# Editing an antibody Fv against GK1166

Target, the putative regulatory protein GK1166 from Geobacillus kaustophilus: MMMKFINIGYGNMVSAARIITIVSPDSAPIKRIIQDARESGKLVDATHGRRTRAVIIMDSDHVILSSVQPETVANRLYGSDDFSEEG

Starting antibody Fv: VH: QVQLVQSGAEVKKPGASVKVSCKASGYTFTSYNINWMRQAPGQGLEWMGWIVIQGGFPTYADKFQGRVTFTLDTSISTAYMELSRLRSDDTAVYYCARMDTVLRYFDYWGQGTLVTVSS VL: DVVMTQSPLSLPVTLGQPASISCRSSQSLVDSDGIKLLHWYLQKPGQSPQLLIYLASNRASGVPDRFSGSGSGTDFTLKISRVEAEDVGVYYCMQNLNTLFTFGQGTKLEIK

Folding the sequences together gives this model.
Amino acid sequence: MMMKFINIGYGNMVSAARIITIVSPDSAPIKRIIQDARESGKLVDATHGRRTRAVIIMDSDHVILSSVQPETVANRLYGSDDFSEEG
Amino acid sequence: QVQLVQSGAEVKKPGASVKVSCKASGYTFTSYNINWMRQAPGQGLEWMGWIVIQGGFPTYADKFQGRVTFTLDTSISTAYMELSRLRSDDTAVYYCARMDTVLRYFDYWGQGTLVTVSS
Amino acid sequence: DVVMTQSPLSLPVTLGQPASISCRSSQSLVDSDGIKLLHWYLQKPGQSPQLLIYLASNRASGVPDRFSGSGSGTDFTLKISRVEAEDVGVYYCMQNLNTLFTFGQGTKLEIK
């Protein structure tokens, strides 16, 4: 069985099958989810200090911050792999 | 209560190095980043760079590239800034600040560390 | 580099009167998502800076509603509707659009 991984920036990879949602960080409900993850130690920062563009929620309740646009992450799920780093 | 407590004032000679510590408490250290600034006497704030706590990935302002190093000891929730080849115009108060991981503004600041460089 | 220019650099104000501080940037601070990447800090005498306003117009926790921020593009303003003695200090704008952050020169507010 082959597990598909997708690039979320700076060589960081996530299992495509374990993603629950890919959202923008801009709304109050999402900001609450991010804060809860900070407090529970489940926040993963994959941005290298760049602006967060996508919030990736995993089936493990980990919340991953990426500087890759949500649309780009979604496109990579559908087979358009791009392993170039985007800052 | 979030606190950033910095090491005490330092007096250095030109050509030496200084290492300033910034100990964090009251929050999950790995859930935020640390930014460094300085302020020369009577002057404004100057940005020096940041370090991403998860992974220890620094970014340096161009002016300081090659002279400054940011490091971490996550076991004691502490960030460090080391500035080498000190000059008299490096005399300043050095600040660490907690940096929001999403929007990158600085919500909590250390008390500052005065570094004086004189012959 | 994004150059941040504040005016005035010195602002003497009578207690109870309004105050206004301008911050102008050499390029737009509005990103592709419409987010305004401009923040205001206050450094009271003898203290570390503290966050006052983030994203141009949002008050930080504990900041009184007499403080307001506005603006877009390259032009931003911090207003204090009625200056109080505790408002004395140096006000800095900061941009964090990309990987190089810059501060304005500071505006020293003092009671005359």

The site includes helix residue Arg38, strand residues Leu43 to Asp45, and a loop from His48 to Thr52 bearing Arg50 and Arg51. Binder residues are marked HC (heavy chain) or LC (light chain) and numbered sequentially along each chain; unmarked residues are the target's.

All structures and binding outcomes here are computed, not measured. Each mutant is built from and compared with the working design, the best so far.

## HC N33L and HC Q54Y

HC Asn33 hydrogen-bonds to Asp45, while HC Gln54 bonds to the backbone of Leu43 and Asp45. Is a mutant with leucine and tyrosine here predicted to bind worse than the start?

Prediction: Yes, worse. HC Leu33 only grazes Asp45 and Gly49, and HC Tyr54 finds no lasting contact. The strand probably needs well-placed polar partners.

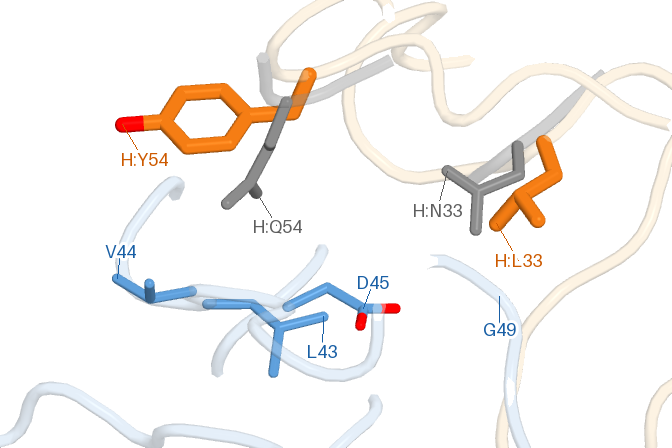
HC Q54Y and HC N33L near Leu43, Val44, Asp45 and Gly49, with old side chains gray, new ones orange and target residues blue. Throughout, dashed lines are the polar contacts of just the one model drawn; a bond that most other predictions lack is treated as absent in the text.

## HC F57I and LC L37Y

HC Phe57 rests against His48, and LC Leu37 against Arg51. Say we put in isoleucine and tyrosine: gain, loss, or no real change in modelled binding?

Prediction: No real change, so neither edit is kept. Both contacts persist and LC Tyr37 adds a hydrogen bond to Arg51, but bonds gained and lost across the interface may cancel.

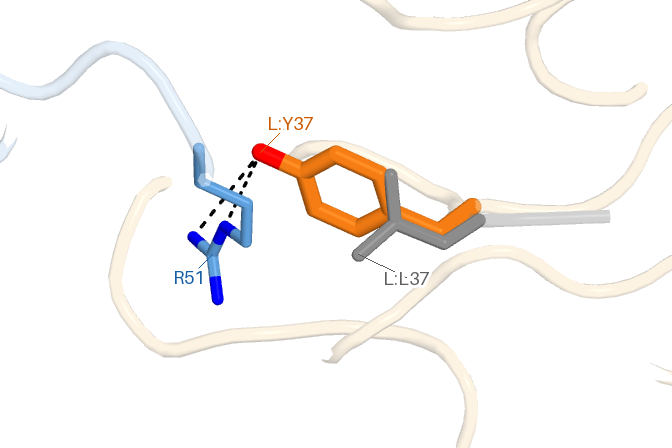
LC L37Y beside Arg51.

## HC S31Y and LC D31W

HC Ser31 hydrogen-bonds to the Arg38 backbone, and LC Asp31 forms a salt bridge with Arg51. Which way does predicted binding move with aromatics at both?

Prediction: Sharply downward. The binder cannot be placed reliably, so its new contacts are unknown. Added bulk and the lost charge pair are both plausible causes.

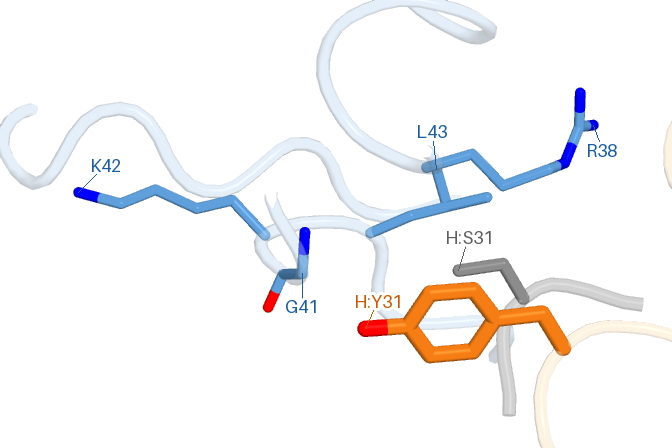
HC S31Y near Arg38, Gly41, Lys42 and Leu43.

## HC L103Y and LC L37Y

HC Leu103 has no stable target contact, while LC Leu37 lies against Arg51. Is the double tyrosine mutant expected to bind worse than the working design?

Prediction: No, it's better, and both edits carry forward. HC Tyr103 hydrogen-bonds to Asp26 and the Pro25 backbone and leans on Lys31, while LC Tyr37 stays against Arg51. A longer, hydroxyl-tipped side chain seems to reach a polar patch that HC Leu103 misses, though neither edit is tested alone.

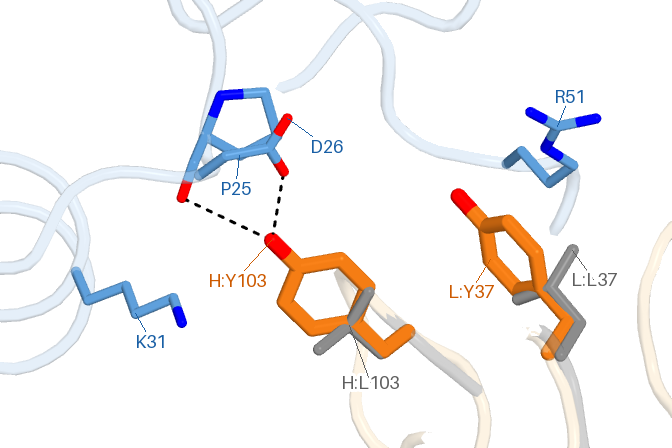
HC L103Y and LC L37Y with Pro25, Asp26, Lys31 and Arg51.

## HC N33T and HC Q54G

HC Asn33 and HC Gln54 hydrogen-bond to the Leu43 to Asp45 strand. Say we shorten both: does computed binding gain, lose or hold?

Prediction: A large loss, with no dependable model of the complex. Threonine may fall short of Asp45, and glycine has no side chain to offer the strand.

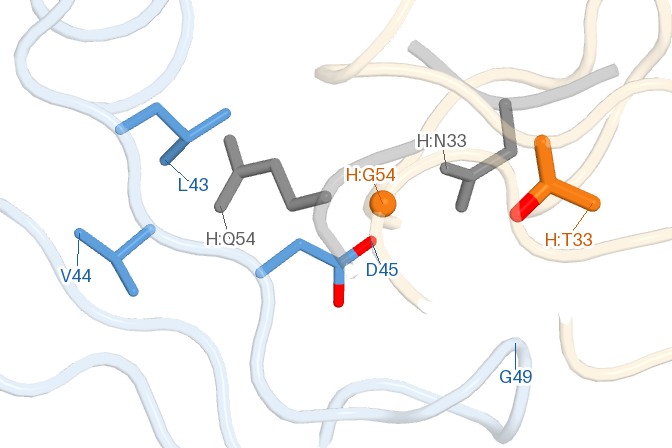
HC Q54G and HC N33T near Leu43, Val44, Asp45 and Gly49.

## HC F57I and LC N96S

HC Phe57 touches His48, while LC Asn96 has no regular target partner. Where does predicted binding go with isoleucine and serine?

Prediction: Far downward. HC Ile57 still meets His48 and LC Ser96 remains unengaged, so local contacts don't explain the drop. Elsewhere, HC Asn33 loses Asp45, HC Val52 loses His48 and HC Gln54 loses Val44, suggesting an indirect effect.

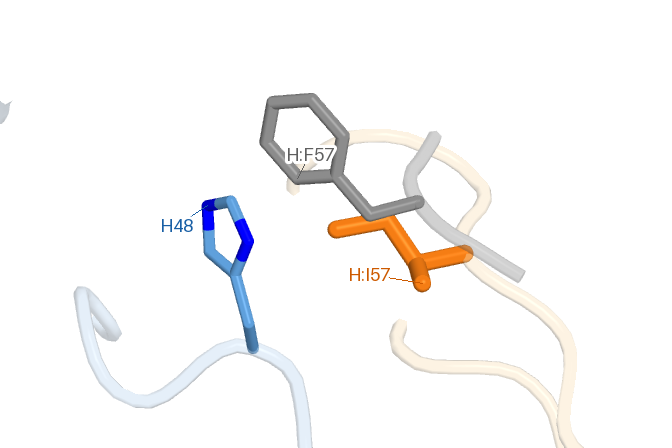
HC F57I beside His48.

## HC S31D and LC T99Y

HC Ser31 bonds to the Arg38 backbone, and LC Thr99 just brushes Arg50. Is this mutant predicted to bind worse than the working design?

Prediction: No, they're comparable, and the working design stays. The binder shifts, with LC Tyr99 lying against Arg50 and Arg51 and hydrogen-bonding to Thr52. HC Asp31 touches Arg38 without the backbone bond, and HC Asn33 loses Asp45, perhaps offsetting those gains.

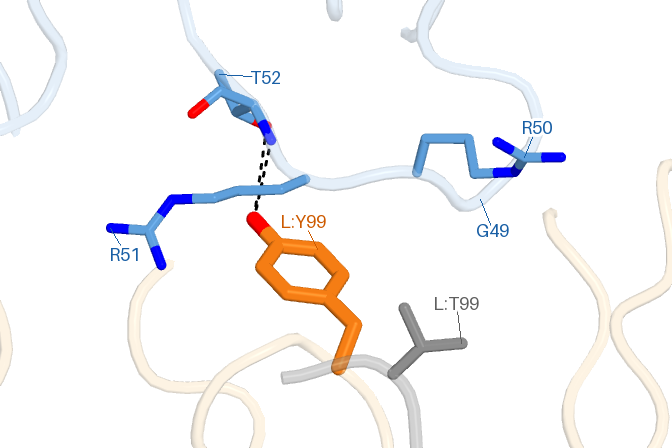
LC T99Y near Arg50, Arg51 and Thr52, with the old binder laid onto the new pose.

## HC N33T and LC V30L

HC Asn33 bonds to Asp45, while LC Val30 makes no sustained contact. Say we engineer in threonine and leucine: gain, loss, or no real change in modelled binding?

Prediction: A large loss. Neither new residue engages the target, and HC Ser31 and HC Gln54 each lose a bond to its backbone. As with the earlier replacements of HC Asn33, the missing amide is a likely contributor.

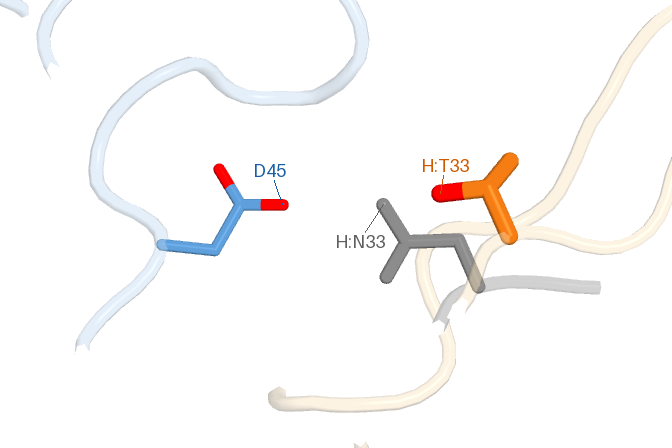
HC N33T near Asp45.

## HC S31Y and LC L97D

HC Ser31 bonds to the Arg38 backbone, and LC Leu97 scarcely reaches Arg51. Which direction does computed binding move with tyrosine and aspartate?

Prediction: Steeply downward. LC Asp97 gains a salt bridge with Arg51, but HC Tyr31 lacks serine's hydrogen bond, and HC Asn33 and HC Gln54 lose strand contacts. The new charge pair apparently cannot compensate.

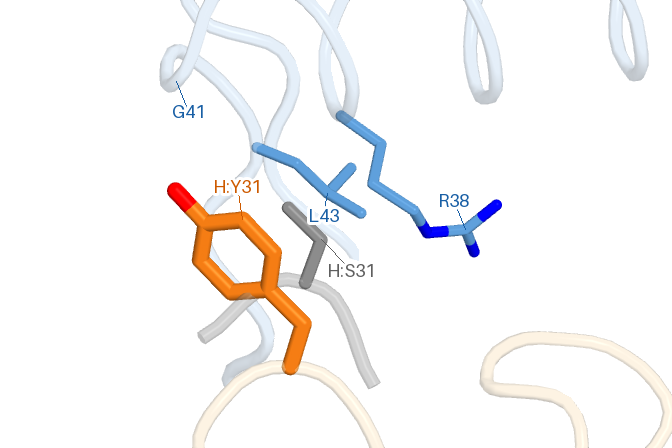
HC S31Y near Arg38, Gly41 and Leu43.

## HC S31D and LC Y37L

HC Ser31 sits against Arg38 and bonds to its backbone, while LC Tyr37 flanks Arg51. Is the mutant with aspartate and leucine expected to bind worse?

Prediction: Yes, far worse. LC Leu37 keeps the Arg51 contact, but HC Asp31 hardly meets Arg38, and hydrogen bonds to Asp45 and Leu43 disappear. Aspartate may look suited to arginine, yet it cannot donate a hydrogen bond as serine does, which may matter here.

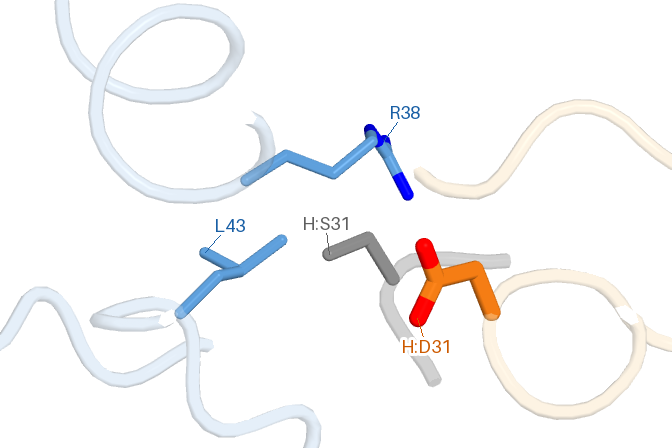
HC S31D near Arg38 and Leu43.

## HC S31D and HC T101N

HC Ser31 and HC Thr101 both hydrogen-bond to Arg38, and the latter's backbone bonds to Thr52. Say we install aspartate and asparagine: does predicted binding gain, lose or hold?

Prediction: A large loss. HC Asn101 keeps both bonds and adds one to Asp45, but HC Asp31 merely rests on Arg38. HC Asn33 and HC Gln54 again lose strand contacts, which probably outweighs the addition.

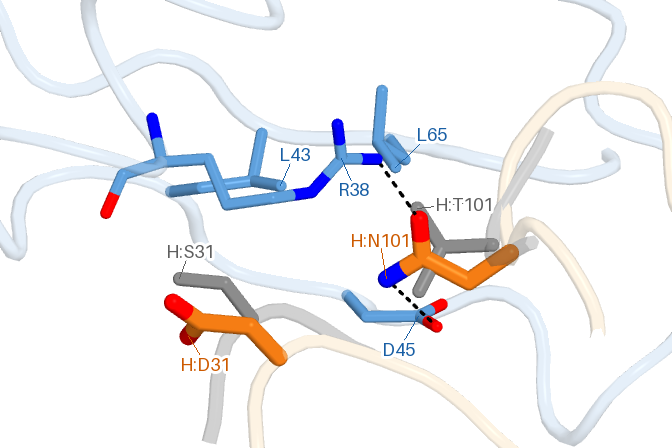
HC T101N and HC S31D with Arg38, Leu43, Asp45 and Leu65.

## HC F57I and HC T101N

HC Phe57 contacts His48, and HC Thr101 bonds to Arg38 and Thr52. Which way does modelled binding move with isoleucine and asparagine?

Prediction: Upward, and both edits join the working design. HC Ile57 retains His48, while HC Asn101 preserves the bonds and adds packing against Leu65. That closer fit may help when the strand contacts survive. Each edit also appears in a much poorer mutant, so context seems to matter.

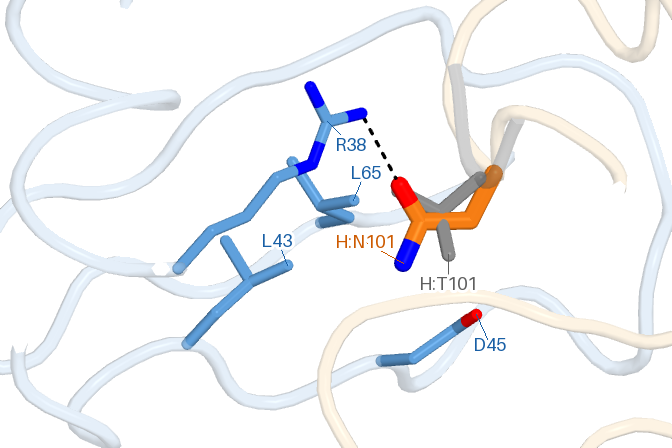
HC T101N among Arg38, Leu43, Asp45 and Leu65.

## LC I35N and LC T99D

LC Ile35 skims Asp26, and LC Thr99 now lies against Arg50. Is this more polar mutant predicted to bind worse than the working design?

Prediction: No, it's slightly better, and both edits are kept. LC Asn35 hydrogen-bonds to Asp26, and LC Asp99 forms a salt bridge with Arg50. Both suit their charged partners, though LC Asp33 now sits near Asp26, and repulsion may limit the benefit.

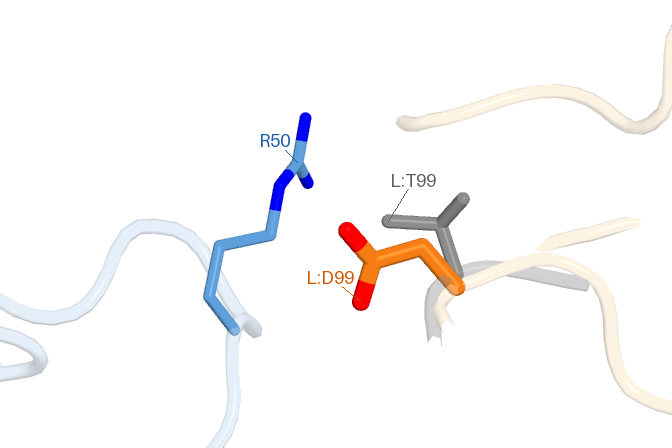
LC T99D beside Arg50.

## HC Y103H and LC D33N

HC Tyr103 bonds to Asp26 and leans on Lys31, while LC Asp33 holds a like charge near Asp26. Say we substitute histidine and asparagine: gain, loss, or no real change in computed binding?

Prediction: No real change, so the working design stands. HC His103 keeps the Asp26 bond but loses Lys31, while LC Asn33 removes the like charge. The effects may balance.

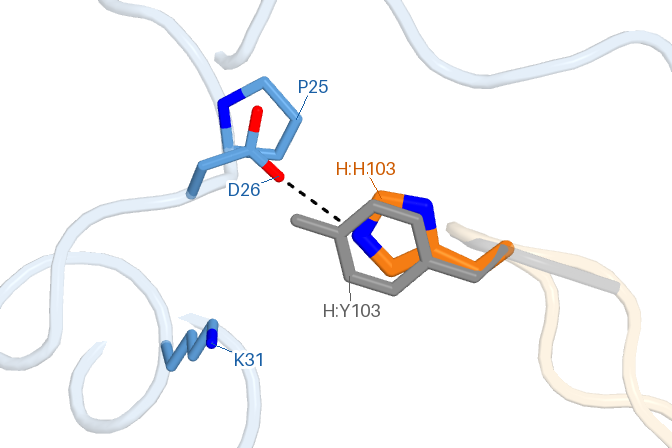
HC Y103H near Pro25, Asp26 and Lys31.

## What does this target want from a binder?

The best design carries HC F57I, T101N and L103Y with LC I35N, L37Y and T99D. It is predicted to bind far better than the start, through a confidently modelled interface.

Its sequence: VH: QVQLVQSGAEVKKPGASVKVSCKASGYTFTSYNINWMRQAPGQGLEWMGWIVIQGGIPTYADKFQGRVTFTLDTSISTAYMELSRLRSDDTAVYYCARMDNVYRYFDYWGQGTLVTVSS VL: DVVMTQSPLSLPVTLGQPASISCRSSQSLVDSDGNKYLHWYLQKPGQSPQLLIYLASNRASGVPDRFSGSGSGTDFTLKISRVEAEDVGVYYCMQNLNDLFTFGQGTKLEIK

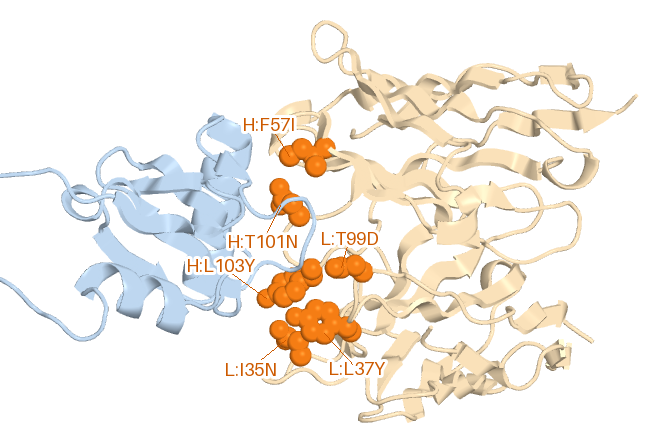
The final complex, with the target pale blue, the binder pale orange and side chains that differ from the start as orange spheres.

The predictions favor amides at HC 33 and HC 54 to hydrogen-bond with the Leu43 to Asp45 strand. Around Arg38, they favor a small hydroxyl at HC 31, an acid at HC 100 and asparagine at HC 101. HC Val102, never varied, supplies hydrophobic packing against Pro25, Ile34 and Leu65, while His48 accepts phenylalanine or isoleucine at HC 57.

For Arg50 and Arg51, the favored arrangement is acids at LC 99 and LC 31 with tyrosine at LC 37. For Asp26, it is neutral donors such as HC Tyr103 and LC Asn35.

Because edits come in pairs, these individual preferences are inferences. The predictions argue against replacing HC Asn33 or HC Gln54, putting bulk or negative charge at HC 31, or gaining a salt bridge at the cost of the strand's hydrogen bonds.